# Substitutions in a helical minibinder against SixA

Target, the bacterial phosphohistidine phosphatase SixA: MRLLVVRHAIAEDREAFARSHKDDAARPLTPDGRRKMARAAEGLKQLVPELELLAASPYKRALETAEIIAHAYGDQRVERVGELAPGAGIDRVIGWLTGQAARSTVAIVGHEPDLSQLVCALLAGSNGPFLELRKGAACLLEFPGAIGKGAATLDWFLGPKHLRRLAGDD

Starting binder, 79 residues: MSLAELVIRALIRIRAVTTRMRKNGEDREEAAKLLMRLTVRIQQILDRHSDEREARRELKRIIEEEFPAIVAHVRARRR

Structure prediction before any mutation:
Amino acid sequence: MRLLVVRHAIAEDREAFARSHKDDAARPLTPDGRRKMARAAEGLKQLVPELELLAASPYKRALETAEIIAHAYGDQRVERVGELAPGAGIDRVIGWLTGQAARSTVAIVGHEPDLSQLVCALLAGSNGPFLELRKGAACLLEFPGAIGKGAATLDWFLGPKHLRRLAGDD
Amino acid sequence: MSLAELVIRALIRIRAVTTRMRKNGEDREEAAKLLMRLTVRIQQILDRHSDEREARRELKRIIEEEFPAIVAHVRARRR
């Protein structure tokens, strides 16, 4: 199985949103964040032409990011996955991933620091951050065998502006 | 060859390094860290060269010269 890991795109300012809204889970992407993510998603398609599953945290900023990716992939279905919500814990995410092991390529859209903790654990069996994702950044992991801690290899890691560079000349 | 095609080819070279390190039985965290450094190398080229011709030239150089030398070095560490 190949695992594409994406951090949600640029969202509205947390403190500004909190002044007029009670639910951080409802905090959306900015217009600039949406525009940049659409270009980055075209770059993702150059690297990973097809997705069998596109999963996202139920938080609005992650769902909107996944919907932009889905559009680039020809209106791919987006699955809401509670295990990808902030603070759910990496063991819950790994448990969910093992249920997807028969799929060829799975994409997940989530949050920091949870995603860096997950990726470091899958690559090396540790939670210590030796990789961090900026908003709209992505990395690709492969599982040559069973899914678990220390079982993945890293194929690449790219920031959002580098993904946009790959989108082509449109 | 497009910029995207050259980045893909550079990423294939990086995977060859990781594959060799696994064959050598090397530490998984050290393998991931080296791959991160090589990926950062690609990112630095893209950042440094807004001109696509310069970026493509530098990517060709690392694909043909720099990354193969790293693979040879990793082979030489075989136990």
């Amino acid at each position: 199985m190949r695992l594409l890991v994406v951090r949600h795109a640029i969202a509205e300012d947390r403190e500004a949103f909190a002044r007029s809204h009670k639910d951080d889970a409802a905090r959306p992407l900015t217009p600039d964040g949406r525009r940049k993510m659409a270009r980055a998603a075209e770059g993702l398609k150059q690297l990973v032409p097809e997705l069998e599953l596109l999963a996202a945290s139920p938080y609005k900023r992650a769902l909107e990011t996944a919907e932009i990716i889905a559009h680039a992939y020809g209106d791919q279905r987006v699955e809401r996955v509670g295990e990808l919500a902030p603070g759910a814990g990496i063991d819950r995410v790994i448990g969910w991933l093992t249920g997807q092991a028969a799929r060829s390529t799975v994409a997940i859209v989530g949050h920091e620091p949870d995603l860096s903790q997950l990726v470091c654990a899958l690559l090396a069996g540790s939670n210590g951050p030796f990789l961090e994702l900026r908003k709209g950044a992505a990395c690709l992991l492969e599982f040559p065998g069973a899914i678990g801690k220390g079982a993945a290899t890293l194929d690449w890691f790219l920031g959002p502006k580098h993904l946009r560079r790959l989108a082509g000349d449109d | 060859m497009s910029l995207a095609e050259l980045v893909i080819r550079a990423l294939i070279r990086i995977r060859a390094v990781t594959t060799r390190m696994r064959k050598n039985g090397e530490d998984r965290e050290e393998a991931a860290k080296l791959l991160m450094r090589l990926t950062v190398r690609i990112q630095q080229i893209l950042d440094r060269h807004s001109d696509e011709r310069e970026a493509r030239r530098e990517l060709k150089r690392i694909i043909e010269e720099e990354f193969p030398a790293i693979v040879a070095h990793v082979r030489a560490r075989r136990r």

The site on SixA comprised strand residues E142 and T153 to L158, flanked by a patch around L123 and F130, a helix carrying K161, H162, R165 and L166, and nearby Q46 and L47. The binder covered it with helices 1 and 2.

All structures and binding outcomes here were computed, and none was measured. Each design was built on the baseline, the best design up to that point, and compared with it.

## The L47, F130 and E142 contacts

Design 1 applied I8L/E29D, and binding was predicted to weaken. Binder L8 met target L47 as I8 had. E29 had rested against target F130, whereas the shorter D29 only grazed F130 and A124. Binder T18, R28 and K33 also lost packing with target T153, G150 and F130, respectively. Reduced reach at position 29 was a plausible cause, though I8L could have contributed.

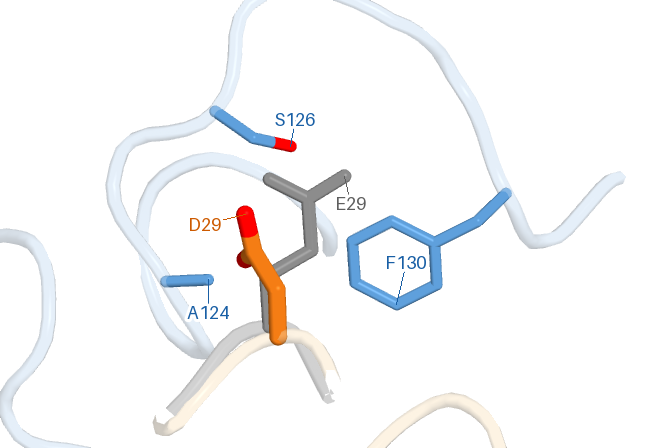
E29D beside target A124, S126 and F130, with the old side chain gray, the new one orange and target residues blue. Only one of the repeated predictions is pictured each time, with dashes for its possible hydrogen bonds; the text goes by what most predictions agree on, which may be fewer bonds.

The affinity of design 2, R15Q/L46A, probably sank far below the baseline's. Binder R15 had formed a salt bridge with target E142, while L46 had leaned on target H162 and made a backbone hydrogen bond to R165. The variant could not be placed reliably on SixA. Glutamine lacks the charge for a salt bridge and alanine offers little packing surface, so either could have been responsible.

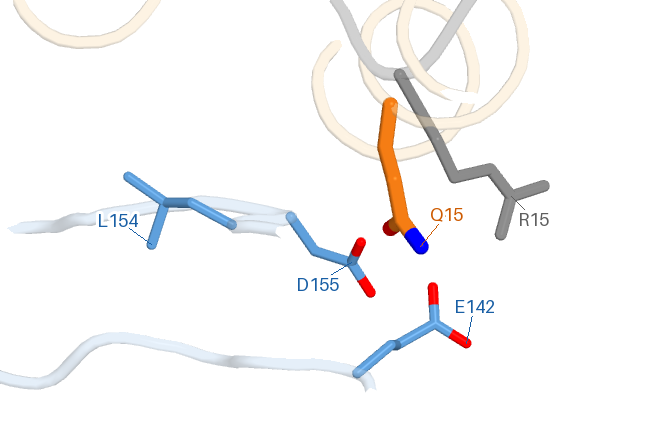
R15Q near target E142, L154 and D155, with the variant laid onto the earlier design's pose.

For design 3, R15L/R28A/D47S, the computed outcome was strongly negative for binding, and the binder's position was again uncertain. Besides the bridge from R15 to target E142, the baseline had binder R28 touching target A124 and G150 and hydrogen bonding to the G150 backbone. Binder D47 had paired with target K161 and hydrogen bonded to H162. Removing all three charges probably stripped away polar anchors along the interface.

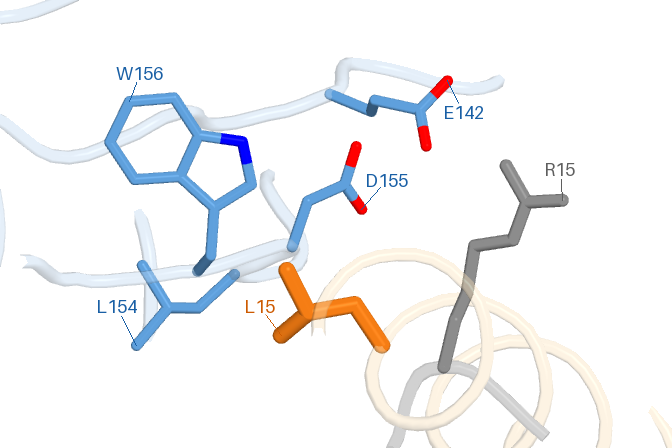
R15L near target E142, D155 and W156, with the variant laid onto the earlier design's pose.

## The central strand and its flanks

According to the prediction, L3F/K33Y/T39W made design 4 much worse at holding the target. Binder L3, K33 and T39 had lain against target R165, F130 and F157, respectively. With aromatic rings at all three positions, no dependable binding arrangement emerged. Crowding was a reasonable inference, particularly where tryptophan replaced a small threonine facing the strand.

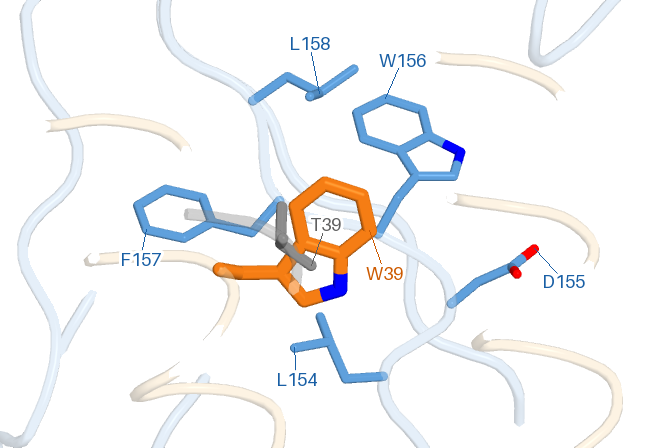
T39W beside the target strand from L154 to L158.

Design 5, L11K/R28K/L46P, drew a predicted call of far worse, with no trustworthy model of the complex. L11K put a charge where the binder had touched target W156. R28K shortened the side chain that had reached target G150, and L46P put a helix-disrupting proline opposite target H162. Any of these could have hurt.

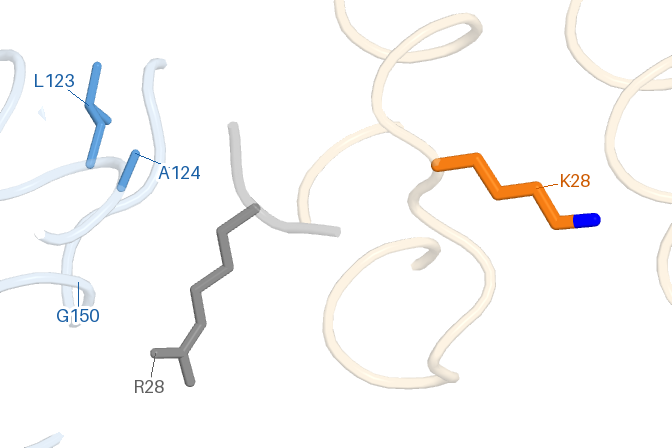
R28K near target L123, A124 and G150, with the variant laid onto the earlier design's pose.

When L11F/E26D/T39S was applied in design 6, binding was expected to stay about the same. Binder F11 kept leucine's contact with target W156 and extended to D155 and L158. S39 met target F157 as threonine had, and loop position 26 made no lasting contact either way. Elsewhere, binder L3 and Q43 gained packing on target L166 and L158, and E29 hydrogen bonded to S126, but binder M36 lost target L154. Position 11 apparently had room for a ring. The starting design remained the baseline.

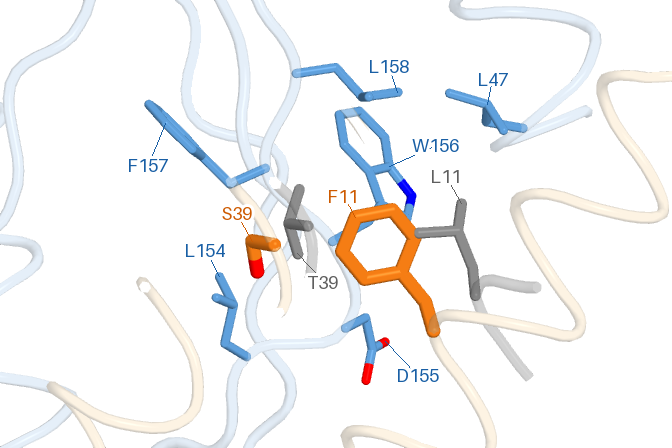
L11F and T39S near target L47 and the strand from L154 to L158.

The affinity of design 7, L35V/Q43M, probably rose above the baseline's. The smaller binder V35 retained the contact with target L154. Q43 had hydrogen bonded to the target F157 backbone and touched H162. M43 instead nestled against F157, L158 and H162, with a backbone hydrogen bond to H162. A flexible nonpolar chain may have suited that largely hydrophobic surface, though neither substitution was tested alone. Binder T18 lost target T153, but both substitutions were carried forward.

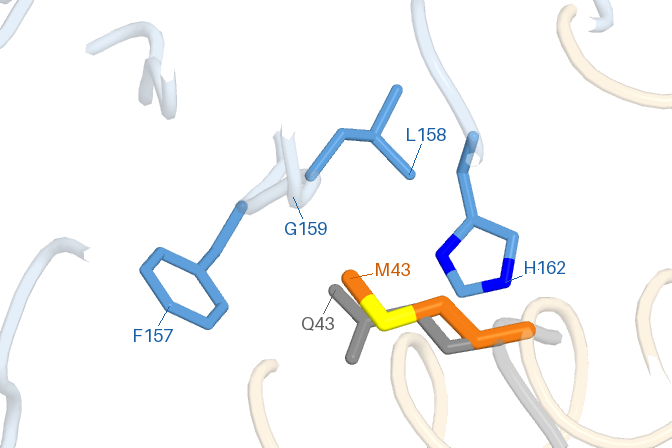
Q43M beside target F157, L158, G159 and H162.

For design 8, R22F/R28Y/L46R, the computed outcome was heavily negative for binding, and the binder found no convincing placement. In the baseline, its R22 touched target T153, R28 hydrogen bonded to the G150 backbone, and L46 lay against H162. Rigid rings may have been poor substitutes for flexible arginines, and R46 would have brought positive charge close to target R165.

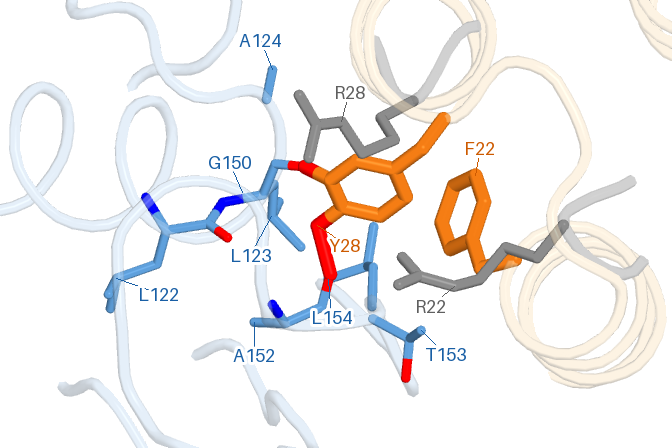
R28Y and R22F near target L123, A124, G150 and T153.

## Helix 1, from E142 to L166

According to the prediction, L3I/R15K/I70V made design 9 better at holding the target. Binder K15 preserved the salt bridge to target E142, suggesting that either positive side chain could serve. Position 3 exchanged a glancing contact with target R165 for one with L166, and position 70, on helix 3, had no persistent target contact before or after. These contacts did not explain the gain. All three substitutions entered the baseline.

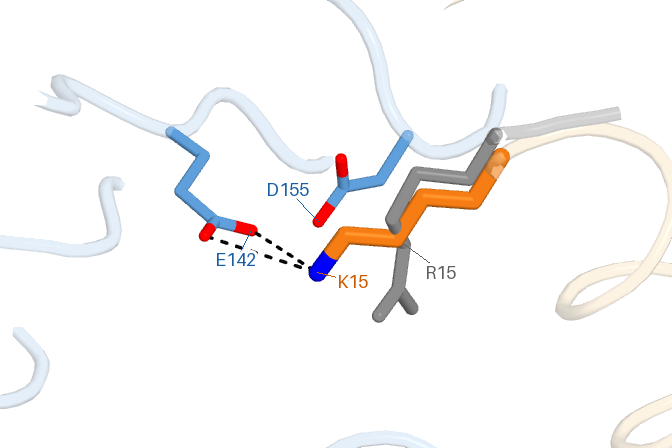
R15K beside target E142 and D155.

Design 10, A4W, received a predicted call of far worse. Binder A4 had sat against target Q46 and L166, and W4 kept both while reaching A167. Farther away, binder L46 lost packing with target H162, and R28 shifted its packing from target G150 to A124. The bulky ring may have altered how the whole binder was seated.

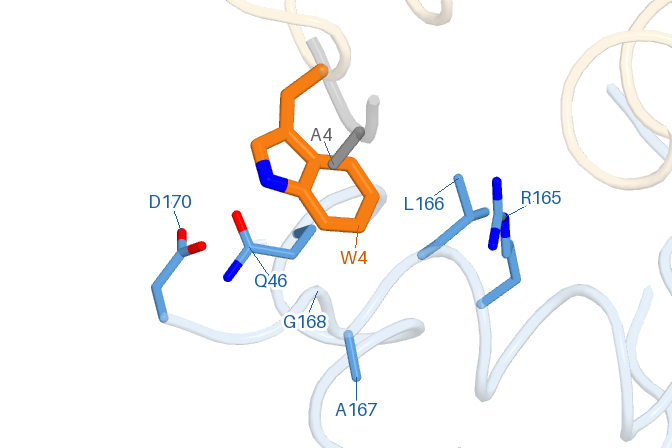
A4W among target Q46, R165, L166 and A167.

When I3W/A4G/T39W was applied in design 11, binding was predicted to weaken sharply. Binder W3 lay against target R165, where I3 had brushed L166. G4 lost target Q46 and scarcely reached L166. At position 39, threonine had touched target L158, while tryptophan spread over W156, F157 and L158 and hydrogen bonded to the D155 backbone. Binder L11 and M43 gained strand contacts too, but I8 lost target L47 and L46 lost packing with R165. The tryptophans may have displaced the helices, or glycine may have loosened helix 1.

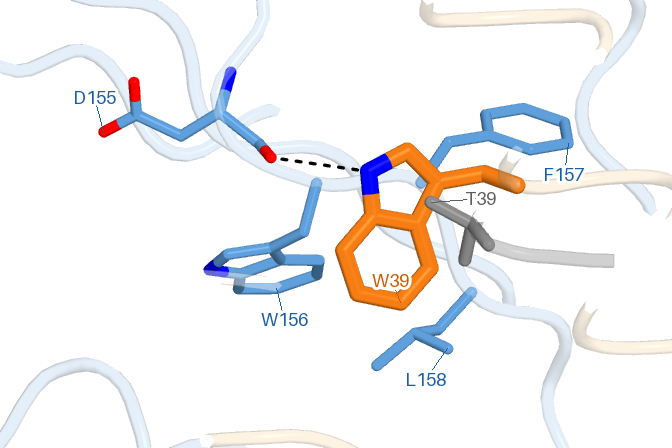
T39W against target D155, W156, F157 and L158.

The affinity of design 12, L11K, probably fell far below the baseline's. Binder K11 still touched target W156 and added D155, without forming a salt bridge. Binder M43 gained target F157, while T39 lost L158. Since phenylalanine had been tolerated here in design 6, the likely cost was placing an unpaired charge against a hydrophobic surface.

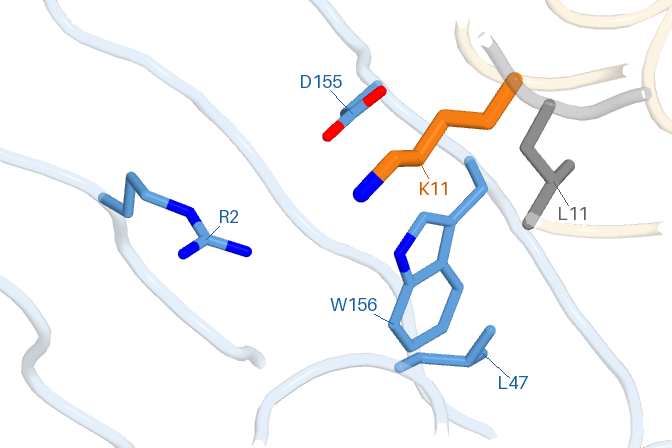
L11K near target R2, L47, D155 and W156.

## The F157 surface and the Q46/L166 edge

For design 13, M36L, the computed outcome was positive for binding. In the baseline, binder M36 touched target F130 and L131. L36 kept these and also reached L154 and F157. Binder T39 traded target L158 for W156 and gained a hydrogen bond to the F157 backbone, while M43 picked up F157. Branched leucine seemed to fill this hydrophobic patch better and settle helix 2 against the strand. M36L joined the baseline.

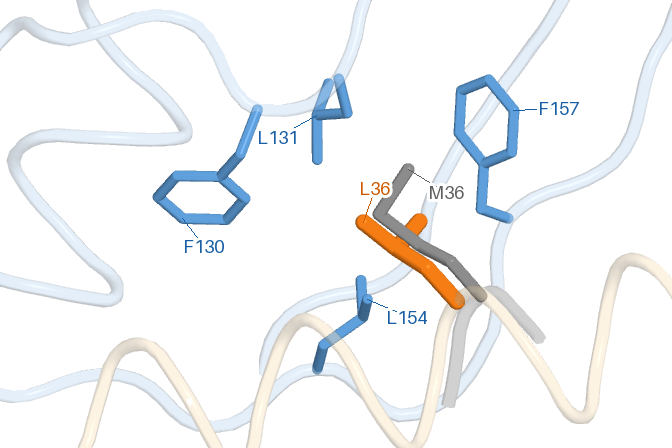
M36L among target F130, L131, L154 and F157.

According to the prediction, A4L/M43Q/S50K left design 14 no better or worse at holding the target. Binder L4 met target Q46 and L166 as alanine had. Q43 replaced methionine's packing on target F157 with a hydrogen bond to its backbone, keeping L158 and H162. K50 retained serine's backbone hydrogen bond to target R165. Binder I8 lost target L47, and T39 lost its bond to F157, for which Q43 may have compensated. The baseline was kept.

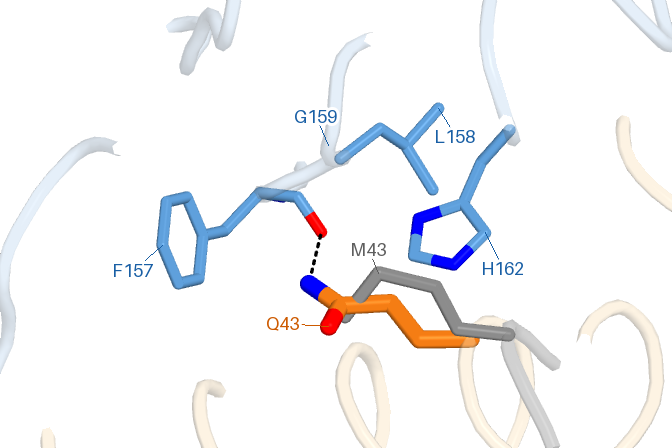
M43Q beside target F157, L158, G159 and H162.

Design 15, A4L alone, had a predicted call of far worse. The contacts with target Q46 and L166 persisted, but binder I8 lost target L47, and T39 lost both W156 and its hydrogen bond to the F157 backbone. The larger side chain may have nudged the binder away from the strand. This suggested that M43Q, S50K or both had offset a penalty in design 14.

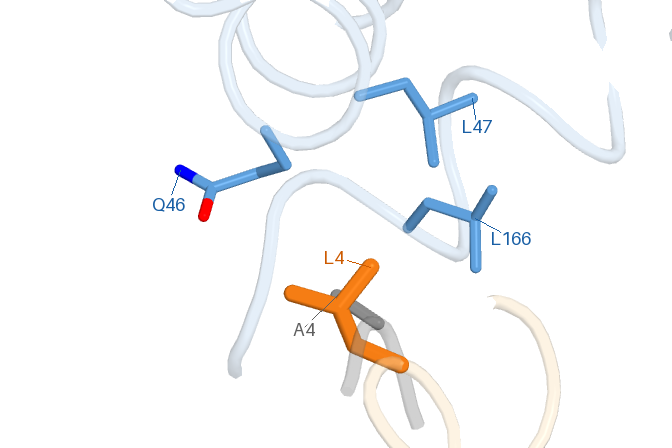
A4L beside target Q46, L47 and L166.

When A4L/T39S was applied in design 16, binding was expected to remain essentially unchanged. Binder L4 again touched target Q46 and L166, and I8 again lost L47. S39, however, held the hydrogen bond to the target F157 backbone and lay against F157 instead of W156. The smaller serine apparently accommodated L4, so the cost of that leucine depended on the rest of the interface. Neither substitution was kept.

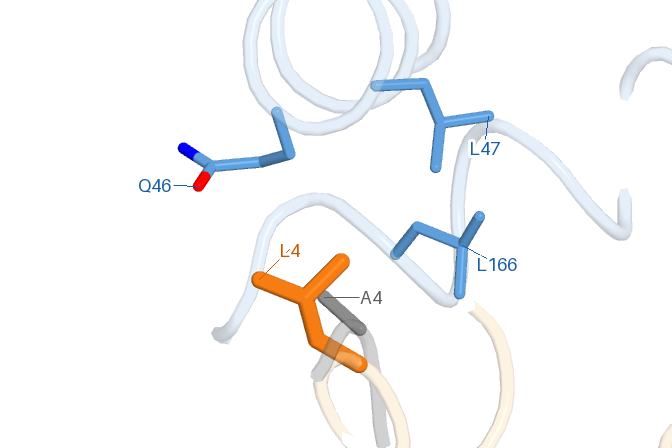
A4L with T39S also present, showing position 4 beside target Q46, L47 and L166.

## The whole interface

The best design overall was design 13, carrying L3I/R15K/L35V/M36L/Q43M/I70V. It had a confidently modelled interface and was predicted to bind far better than the start.

Final binder: MSIAELVIRALIRIKAVTTRMRKNGEDREEAAKLVLRLTVRIMQILDRHSDEREARRELKRIIEEEFPAVVAHVRARRR

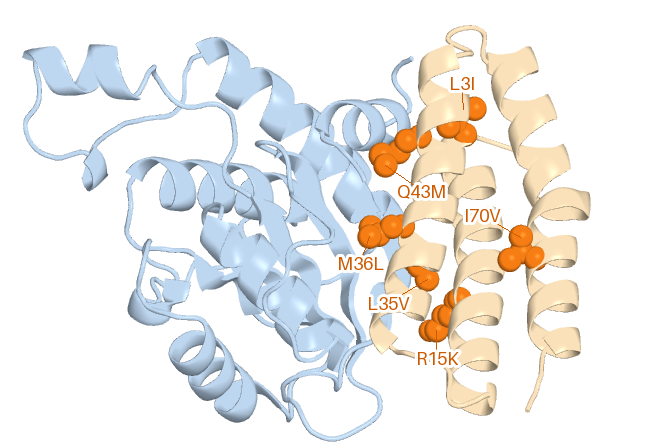
The final complex, with SixA pale blue, the binder pale orange and side chains that differ from the start as orange spheres.

The predictions favored a hydrophobic center. The clearest cases were binder L36, among target F130, L131, L154 and F157, and a nonpolar residue at position 11 against target W156. Binder V35 covered target L154, and methionine or glutamine at 43 could serve beside target F157 and H162. Small side chains were favored at the close approaches: alanine at 4 against target Q46 and L166, and threonine or serine at 39, able to hydrogen bond to the F157 backbone.

Around that center, the favored designs kept a positive residue at 15 for target E142, R28 for the G150 backbone, E29 against F130, L46 against H162, and D47 for K161 and H162. These were changed only in combinations, so their individual importance remained uncertain. The predictions argued against lysine at 11, tryptophan at 4, and leucine at 4 without a compensating change. Less firmly, they disfavored tryptophan at 39 and removal of the charged anchors.